The target is the FAD-binding FR-type domain of nitrate reductase [NADH] 1 from Zea mays.

Target sequence: REKIHCRLVGKKELSRDVRLFRFSLPSPDQVLGLPIGKHIFVCASIEGKLCMRAYTPTSMVDEIGHFDLLVKVYFKNEHPKFPNGGLMTQYLDSLPVGSYIDVKGPLGHVEYT

Starting antibody Fv, with each chain numbered sequentially: VH: QVQLQESGPGLVKPSETLSLTCTVSGFSVEDYFLHWVRQAPGKGLEWLGVIAEFGATNYNTPFTSRLTISVDTSKNQFSLKLSSVTAADTAVYYCARDDRSYFDHWGQGTLVTVSS VL: EIVLTQSPDFQSVTPKEKVTITCRASQSVISYLHWYQQKPDQSPKLLIKHAKTLESGIPSRFSGSGSGTDFTLTINSLEAEDAATYYCQQNYLGHATFGQGTKLEIK

In silico complex, binder last:
């Protein structure tokens, strides 16, 4: 089981409910190494429960030192069928820059140059 | 060689705005988290806030209404503005570079006195 | 907010003694806890990063231990130049906090 700690280094509001989140990898020389057709898992404890959700980064797979997620935030009480919205997306939107998240595979290995 | 240096007025009147600049060399202000920390005379260290990529900031809770941290990439500088100051804001102000959560380089500090 | 509580606040110590300073976090910071030394009229200086890793150029008599909420800075065989104030600092959830400091003086 391979889990890394990634730091939120930037956040852009692209629209009312869409965010671009940039996360740093543990080393500035590291690449994510995500194979085509694969995704990462973001792991967090939300309201006392371990939550894990799959995301496909929007950054190029060979980008060095970081990865980007394009995320639609599902707010509470905006859709009658989903009154609580999306717990993970609301959690990500609430993070201050400098916060760490846990990310799991399928991940490549740490590469140093 | 990595260096940070604080600059600004050493004396500020109550109710006015304290304004400081940190000039950095040996790295780009765009590549690191950059912090302001202060220390009142005889007291401990107090974190004020941070600026990160895309200009995103996070401020210590007591300062959220009074503090602005900004960056000027063309001058390789970042700055602090603290409005509505009182004598309680008298302190040595440090800028610091954050590398993977720890502050590896600090400026020498500049004393700001708030007095009539 | 994550509160860091150091112990002791002050210690007067004899050279060559072993010194232990503790830092307790109000919630887990995993290993994102760091130690700094500050001498009078100087900026803080990084000693230990990520709980246990000695910063380059710091004497090996300094060491750090712990994870989660309980952390320790140890100075093996104190030197006179180690008289200073020591701070722990965490920076895990997007805001940094410092402990209140531990002042060491030489007897």
């Amino acid at each position: 089981r391979e889990k890394i700690h990634c730091r939120l280094v930037g956040k852009k509001e692209l629209s009312r409910d869409v965010r671009l989140f940039r996360f740093s990898l543990p080393s500035p020389d590291q690449v994510l190494g995500l194979p085509i057709g694969k995704h990462i898992f973001v792991c967090a404890s939300i309201e006392g429960k371990l939550c894990m959700r799959a995301y496909t980064p929007t950054s190029m797979v060979d980008e060095i030192g970081h990865f980007d997620l394009l995320v639609k935030v599902y707010f509470k009480n905006e859709h009658p069928k989903f009154p609580n919205g999306g717990l993970m997306t609301q959690y990500l939107d609430s993070l201050p820059v400098g916060s760490y998240i846990d990310v799991k595979g399928p991940l490549g290995h740490v590469e140093y140059t | 060689q990595v260096q940070l240096q604080e600059s600004g007025p050493g004396l500020v009147k109550p109710s006015e705005t304290l304004s400081l600049t940190c000039t950095v060399s040996g790295f780009s202000v765009e590549d690191y988290f950059l912090h302001w920390v202060r220390q009142a005379p005889g007291k401990g260290l107090e974190w004020l806030g941070v600026i990160a990529e895309f200009g995103a900031t996070n401020y210590n809770t007591p300062f959220t209404s009074r503090l602005t941290i900004s960056v000027d990439t063309s001058k390789n500088q970042f700055s602090l503005k603290l409005s509505s100051v009182t004598a309680a804001d008298t302190a040595v102000y440090y800028c610091a570079r954050d590398d993977r959560s720890y502050f590896d380089h600090w400026g020498q500090g500049t004393l700001v006195t708030v007095s009539s | 907010e994550i509160v860091l509580t150091q112990s002791p606040d002050f210690q007067s110590v004899t050279p060559k003694e072993k010194v232990t300073i503790t830092c307790r976090a109000s919630q887990s910071v995993i290993s994102y806890l760091h130690w700094y030394q500050q001498k009078p009229d100087q900026s803080p200086k990084l000693l230990i990063k990520h709980a246990k890793t000695l910063e380059s150029g710091i004497p090996s008599r300094f060491s750090g231990s712990g994870s989660g909420t309980d952390f320790t800075l140890t100075i093996n065989s104190l030197e006179a130049e180690d008289a200073a104030t020591y701070y722990c600092q965490q920076n895990y959830l997007g805001h940094a906090t410092f402990g209140q400091g531990t002042k060491l003086e030489i007897k």

All structures and effects on binding described here are computed estimates, and none has been tested experimentally.

## Candidate 1: heavy-chain 101

Against the starting baseline, replacing heavy-chain Ser101 with Thr in CDR-H3 ties on predicted affinity. Both small hydroxyl side chains rest against target Tyr100, so the added methyl group appears to offer little. The baseline changes only when a candidate improves on it, and Ser stays.

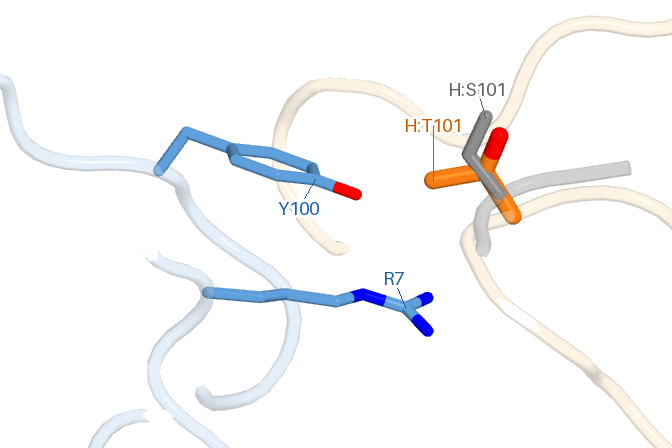
Heavy-chain Ser101 to Thr beside target Arg7 and Tyr100, with the old side chain gray, the new one orange and target residues blue. Dashes in these pictures mark polar contacts in a single prediction; some don't hold up in repeat predictions, and the text doesn't count them.

## Candidate 2: light-chain 93

According to the structural model, light-chain Leu93 to His in CDR-L3 leaves binding essentially unaffected. The Leu backbone hydrogen-bonds to target Ser99, whereas His only grazes that residue. A new hydrogen bond from heavy-chain Asn58 to the backbone of target Val97 may compensate.

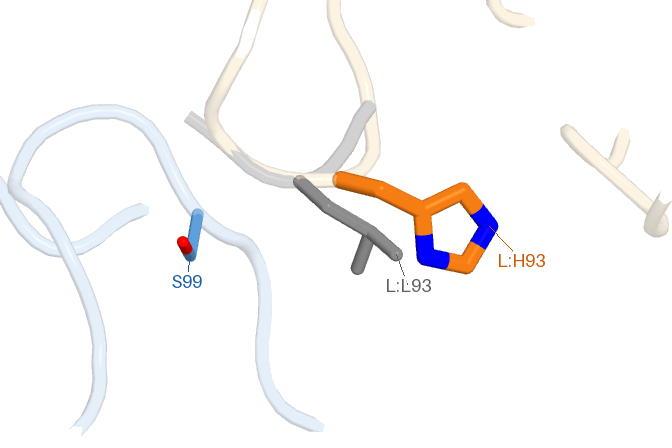
Light-chain Leu93 to His beside target Ser99.

## Candidate 3: heavy-chain 33 and 101, light-chain 91

With heavy-chain Phe33 to Gln, heavy-chain Ser101 to Glu and light-chain Asn91 to Tyr, predicted affinity comes out even with the baseline. In CDR-H1, Phe33 covers target Arg7, Val9, Val97 and Gly98, while Gln keeps only Val9. The new Glu hydrogen-bonds to target Tyr100, and both it and the new Tyr meet target Arg7, which loses its salt bridge to heavy-chain Asp98. These gains and losses plausibly cancel.

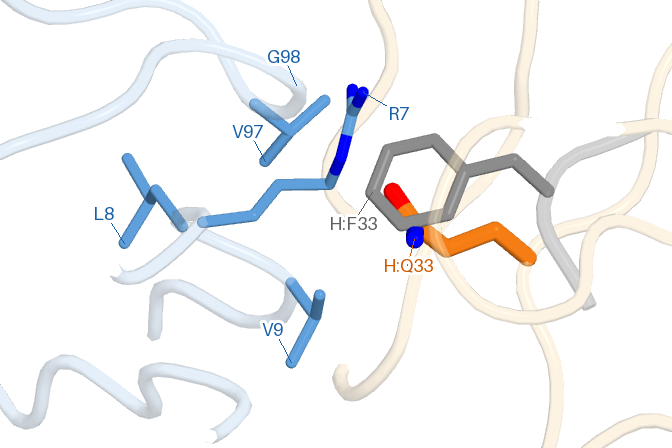
Heavy-chain Phe33 to Gln among target Arg7, Val9, Val97 and Gly98.

## Candidate 4: heavy-chain 58, light-chain 92 and 94

Were the binder to take on heavy-chain Asn58 to Val, light-chain Tyr92 to Ile and light-chain Gly94 to Tyr, the expected result would be a large loss of binding. In the baseline, these positions lie at target Pro96, Tyr100 and the Val97 to Ser99 stretch, respectively. The variant cannot be placed reliably on the target, so its contacts offer no explanation.

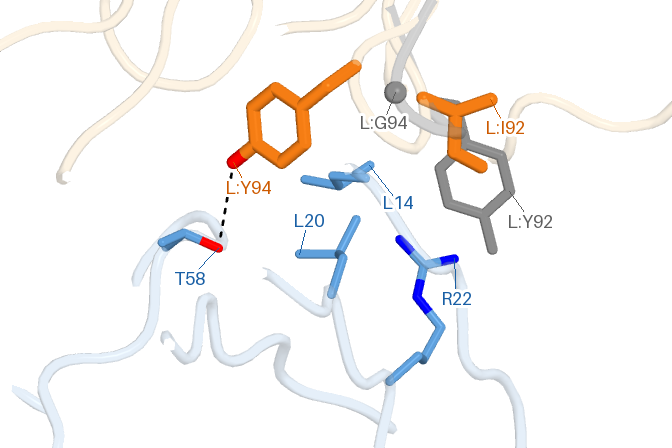
Light-chain Gly94 to Tyr and Tyr92 to Ile, with the old binder laid onto the new pose, near target Leu14, Leu20, Arg22 and Thr58.

## Candidate 5: light-chain 94

Against the baseline, light-chain Gly94 to Leu loses heavily on predicted affinity. Gly only brushes target Val97, Gly98 and Ser99, yet this replacement alone leaves the complex without a dependable pose. CDR-L3 may lack room for a side chain here, or may need a backbone shape that glycine adopts most easily. Either could also account for candidate 4.

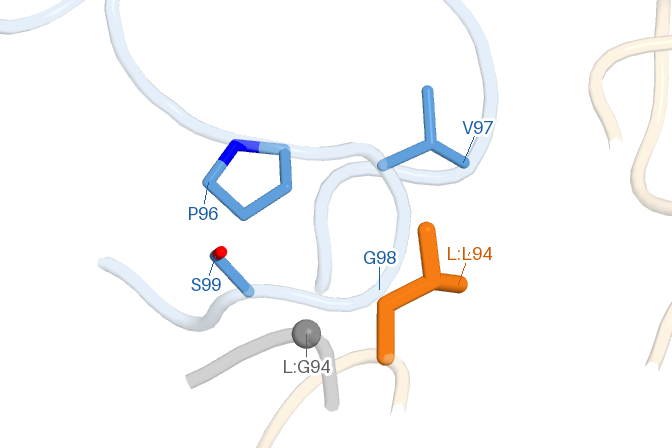
Light-chain Gly94 to Leu beside target Pro96, Val97, Gly98 and Ser99.

## Candidate 6: heavy-chain 101

According to the model, heavy-chain Ser101 to Trp decreases binding. The indole keeps contact with target Tyr100 and reaches target Pro26, but light-chain Tyr92 and Leu93 lose their backbone hydrogen bonds to target Tyr100 and Ser99. The bulky ring may gain its contact by displacing the light chain.

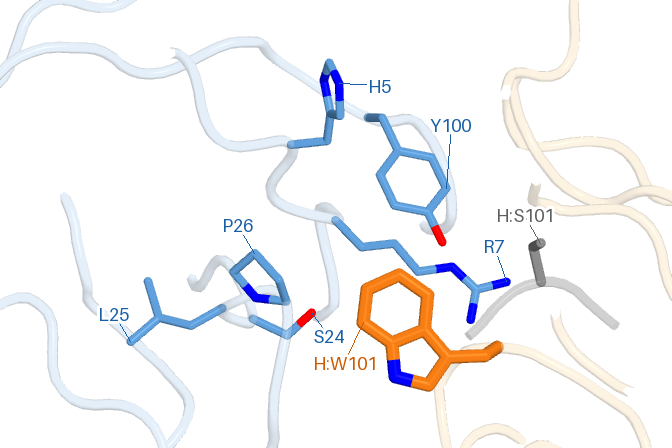
Heavy-chain Ser101 to Trp near target His5, Arg7, Pro26 and Tyr100.

## Candidate 7: heavy-chain 53, light-chain 32 and 92

With heavy-chain Glu53 to Ser, light-chain Tyr32 to Gly and light-chain Tyr92 to Phe, computed affinity comes out far behind the baseline. Beforehand, Glu53 forms a salt bridge with target Arg22, and both tyrosines lie against target Tyr100. No trustworthy pose emerges afterward. Weakening both patches at once is a possible cause, but no replacement is isolated.

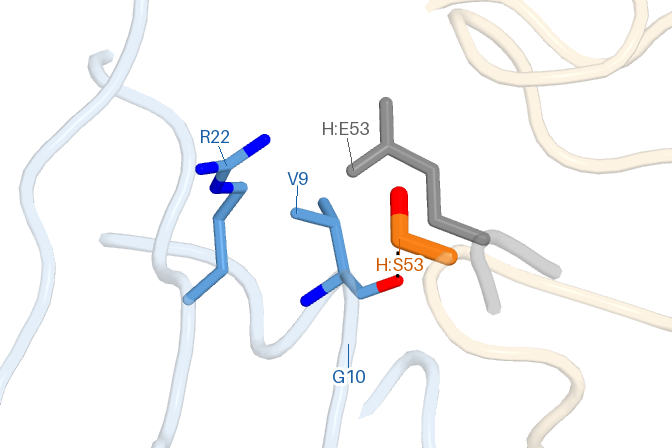
Heavy-chain Glu53 to Ser beside target Val9, Gly10 and Arg22.

## Candidate 8: heavy-chain 56, light-chain 32 and 94

Adopting heavy-chain Ala56 to Leu, light-chain Tyr32 to Asn and light-chain Gly94 to Ser would bring a large predicted loss of binding. Leu adds contact with target Gly10 and Lys11, Asn hydrogen-bonds to target Tyr100, and Ser meets target Pro96. However, heavy-chain Glu53 loses its backbone bond to target Val9 and its salt bridge to target Arg22. That disruption may contribute, as may the removal of light-chain Gly94.

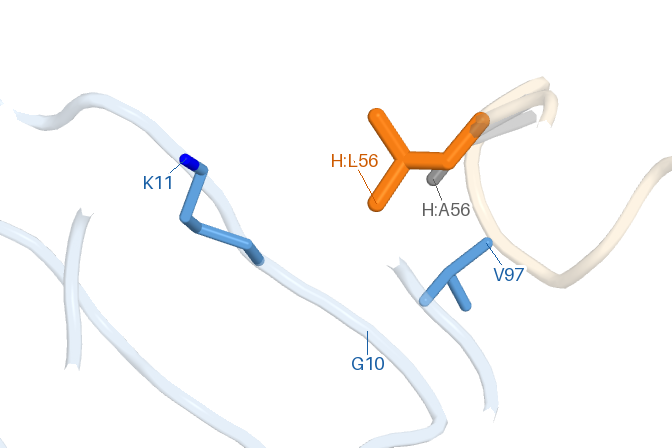
Heavy-chain Ala56 to Leu beside target Gly10, Lys11 and Val97.

## Candidate 9: heavy-chain 30 and 53, light-chain 93

Against the baseline, the combination of heavy-chain Glu30 to Gly, heavy-chain Glu53 to Gln and light-chain Leu93 to Lys wins on predicted affinity. Gln, in CDR-H2, keeps the backbone bond to target Val9 and trades the salt bridge with target Arg22 for a hydrogen bond. Lys preserves the backbone bond to target Ser99, and heavy-chain position 30 has no stable contact in either form. The contacts do not clearly explain the gain. All three replacements enter the baseline.

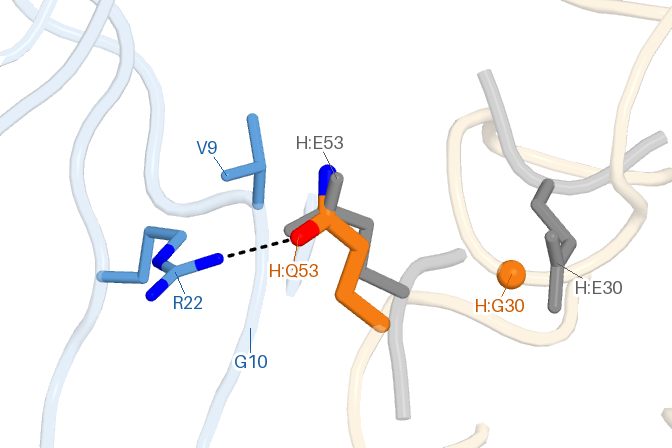
Heavy-chain Glu53 to Gln and Glu30 to Gly, with target Val9, Gly10 and Arg22.

## Candidate 10: heavy-chain 53 and 54, light-chain 92

In the model, heavy-chain Gln53 to Tyr, heavy-chain Phe54 to Tyr and light-chain Tyr92 to Leu together decrease binding. Heavy-chain Tyr53 touches target Arg22 without hydrogen-bonding to it, while Tyr54 keeps target Gly10 to Lys12 but gives up Leu20 and Arg22. The light-chain Leu still meets target Tyr100. A poorer fit around target Arg22 is a reasonable inference.

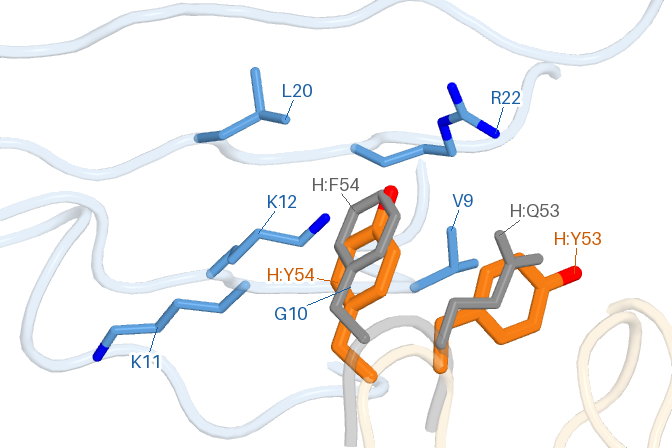
Heavy-chain Phe54 to Tyr and Gln53 to Tyr near target Val9 to Lys12, Leu20 and Arg22.

## Candidate 11: heavy-chain 101

The predicted affinity of the heavy-chain Ser101 to Asn variant comes out ahead of the baseline. Ser now only skims target Arg7 and Tyr100, whereas Asn hydrogen-bonds to that tyrosine with no other contact changing. The amide seems long enough to reach its partner without the disturbance seen with Trp. Asn is carried forward.

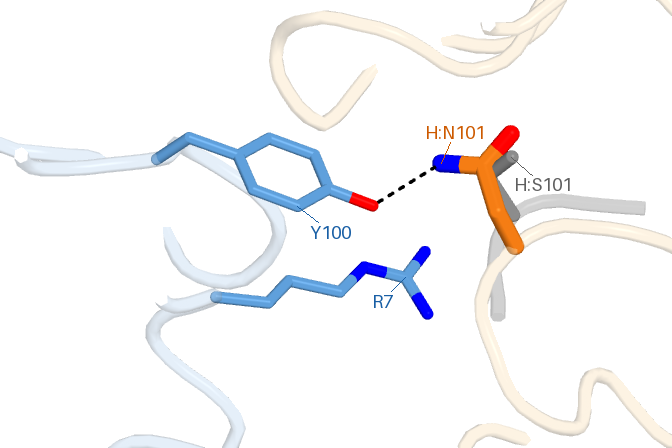
Heavy-chain Ser101 to Asn beside target Arg7 and Tyr100.

## Candidate 12: heavy-chain 53

Were the binder to take on heavy-chain Gln53 to Leu, no real change in binding would be expected. Leu drops the hydrogen bond to target Arg22 but retains the packing and backbone bond at target Val9. The lost bond may be dispensable, or offset by new ones from heavy-chain Arg100 to target Ser24 and Gly65.

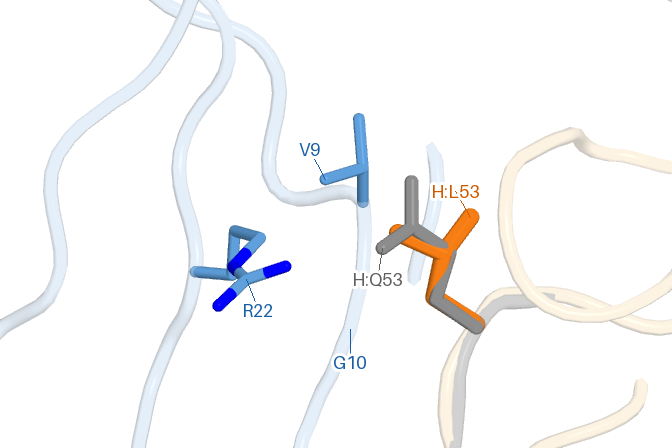
Heavy-chain Gln53 to Leu beside target Val9, Gly10 and Arg22.

## Candidate 13: heavy-chain 98

Against the baseline, heavy-chain Asp98 to Tyr in CDR-H3 loses by a wide margin on predicted affinity. Asp forms a salt bridge with target Arg7. Tyr still touches and hydrogen-bonds to the arginine, but carries no charge, which suggests that charge pairing matters more here than contact alone.

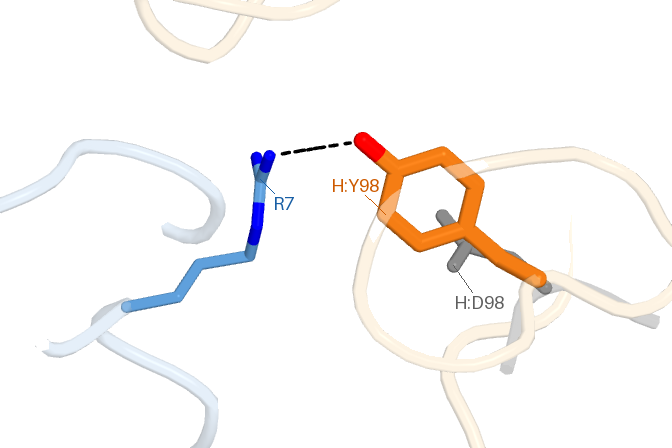
Heavy-chain Asp98 to Tyr beside target Arg7.

## Candidate 14: heavy-chain 52

According to the model, heavy-chain Ala52 to Gly leaves binding about the same. Removing the methyl group ends a contact with target Val97, while heavy-chain Asn58 and light-chain His95 settle against target Pro96, perhaps making up the difference.

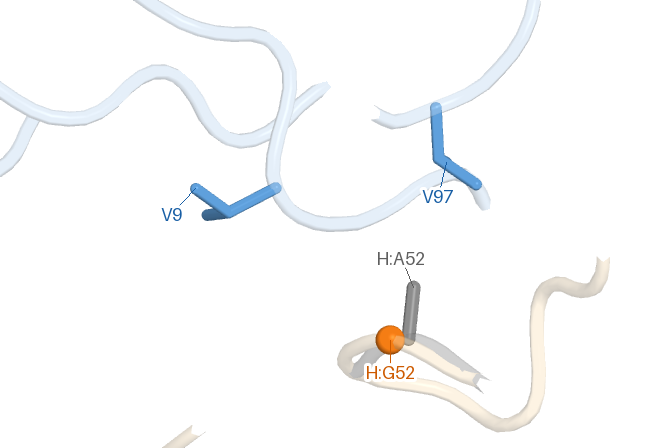
Heavy-chain Ala52 to Gly beside target Val9 and Val97.

## Candidate 15: heavy-chain 98 and 100, light-chain 32

With heavy-chain Asp98 to Ser, heavy-chain Arg100 to Tyr and light-chain Tyr32 to Val, predicted affinity comes out behind the baseline. The new Tyr reaches target Val9 and Ser24, where Arg had met target Pro28. However, the salt bridge to target Arg7 disappears, and target Tyr100 loses both its hydrogen bond to heavy-chain Asn101 and close contact with light-chain position 32. The missing charge probably contributes, as in candidate 13.

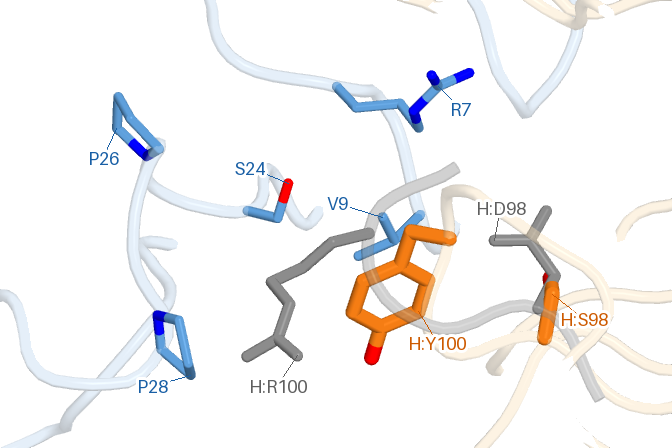
Heavy-chain Arg100 to Tyr and Asp98 to Ser near target Arg7, Val9, Ser24 and Pro28.

## Candidate 16: heavy-chain 33

Taking on heavy-chain Phe33 to Leu would bring a predicted improvement in binding. Leu keeps only target Val9 among the ring's partners, while target Lys11 gains a backbone hydrogen bond with heavy-chain Gln53 and contact with heavy-chain Ala56. A smaller hydrophobic side chain may let CDR-H2 sit closer to this strand. Leu joins the baseline.

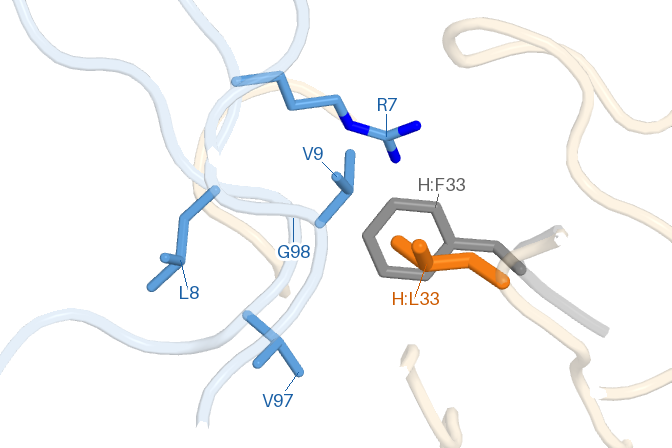
Heavy-chain Phe33 to Leu among target Arg7, Val9, Val97 and Gly98.

## Candidate 17: heavy-chain 33 and 101, light-chain 91

Against the baseline, the variant with heavy-chain Leu33 to Asn, heavy-chain Asn101 to Gly and light-chain Asn91 to Leu loses on computed affinity. The new Asn sets a polar group against hydrophobic target Val9, and Gly forfeits the hydrogen bond to target Tyr100. Either could outweigh the new Leu's contact with target Arg7.

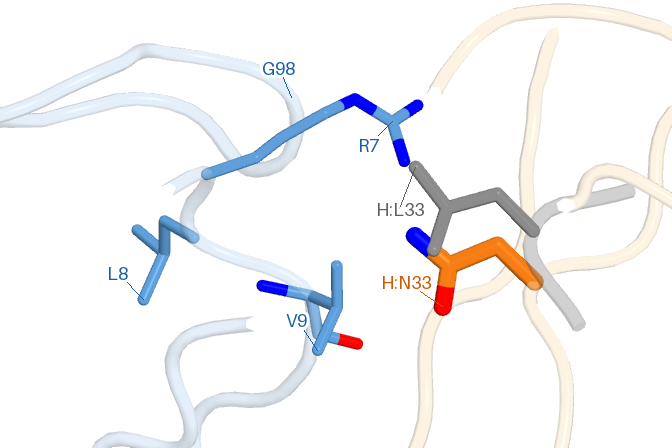
Heavy-chain Leu33 to Asn among target Arg7, Leu8, Val9 and Gly98.

## Candidate 18: heavy-chain 58

In the model, heavy-chain Asn58 to Ile leaves binding largely unaffected. Ile nestles against target Pro96 and Val97, which Asn scarcely reaches. That hydrophobic gain may be canceled as heavy-chain Gln53 and Ala56 lose their interactions with target Lys11 and light-chain Tyr92 leaves target Tyr100.

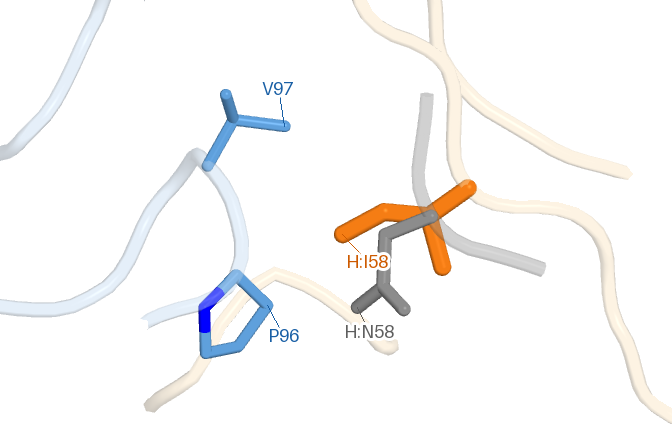
Heavy-chain Asn58 to Ile beside target Pro96 and Val97.

## The final design and the target's preferences

The best design is candidate 16, carrying heavy-chain Glu30 to Gly, Phe33 to Leu, Glu53 to Gln and Ser101 to Asn, with light-chain Leu93 to Lys. It is predicted to bind far better than the start, through a confidently modeled interface.

Final sequence: VH: QVQLQESGPGLVKPSETLSLTCTVSGFSVGDYLLHWVRQAPGKGLEWLGVIAQFGATNYNTPFTSRLTISVDTSKNQFSLKLSSVTAADTAVYYCARDDRNYFDHWGQGTLVTVSS VL: EIVLTQSPDFQSVTPKEKVTITCRASQSVISYLHWYQQKPDQSPKLLIKHAKTLESGIPSRFSGSGSGTDFTLTINSLEAEDAATYYCQQNYKGHATFGQGTKLEIK

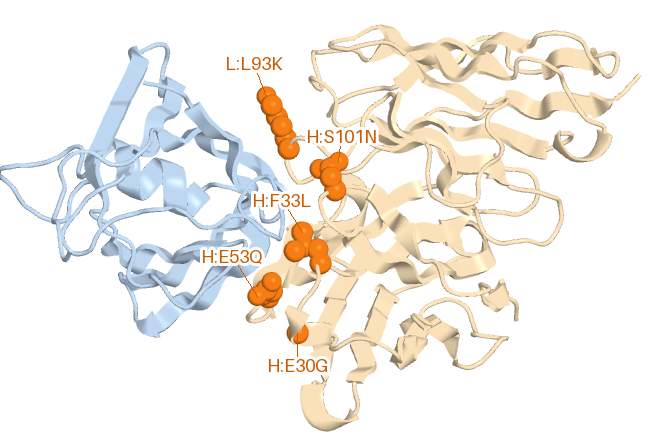
The whole final complex, with the target pale blue, the binder pale orange and side chains that differ from the start as orange spheres.

The predictions favor an acidic residue at heavy-chain 98 opposite target Arg7, a medium hydrophobic side chain at heavy-chain 33 against target Val9, and a compact amide at heavy-chain 101 bonded to target Tyr100. Heavy-chain position 53 pairs with the target strand through its backbone and accepts Gln or Leu. The favored design also keeps heavy-chain Phe54 across target Gly10 to Lys12, Leu20 and Arg22, heavy-chain Arg100 along the target's Leu25 to Pro28 loop, and light-chain Tyr32 and Tyr92 against target Tyr100, although these positions are varied only in combinations.

The predictions disfavor replacing light-chain Gly94, removing the charge of heavy-chain Asp98, or placing a bulky ring at heavy-chain 101. Added contacts appear to bring little when they cost the salt bridge to target Arg7 or the backbone hydrogen bonds to target Val9 and Lys11.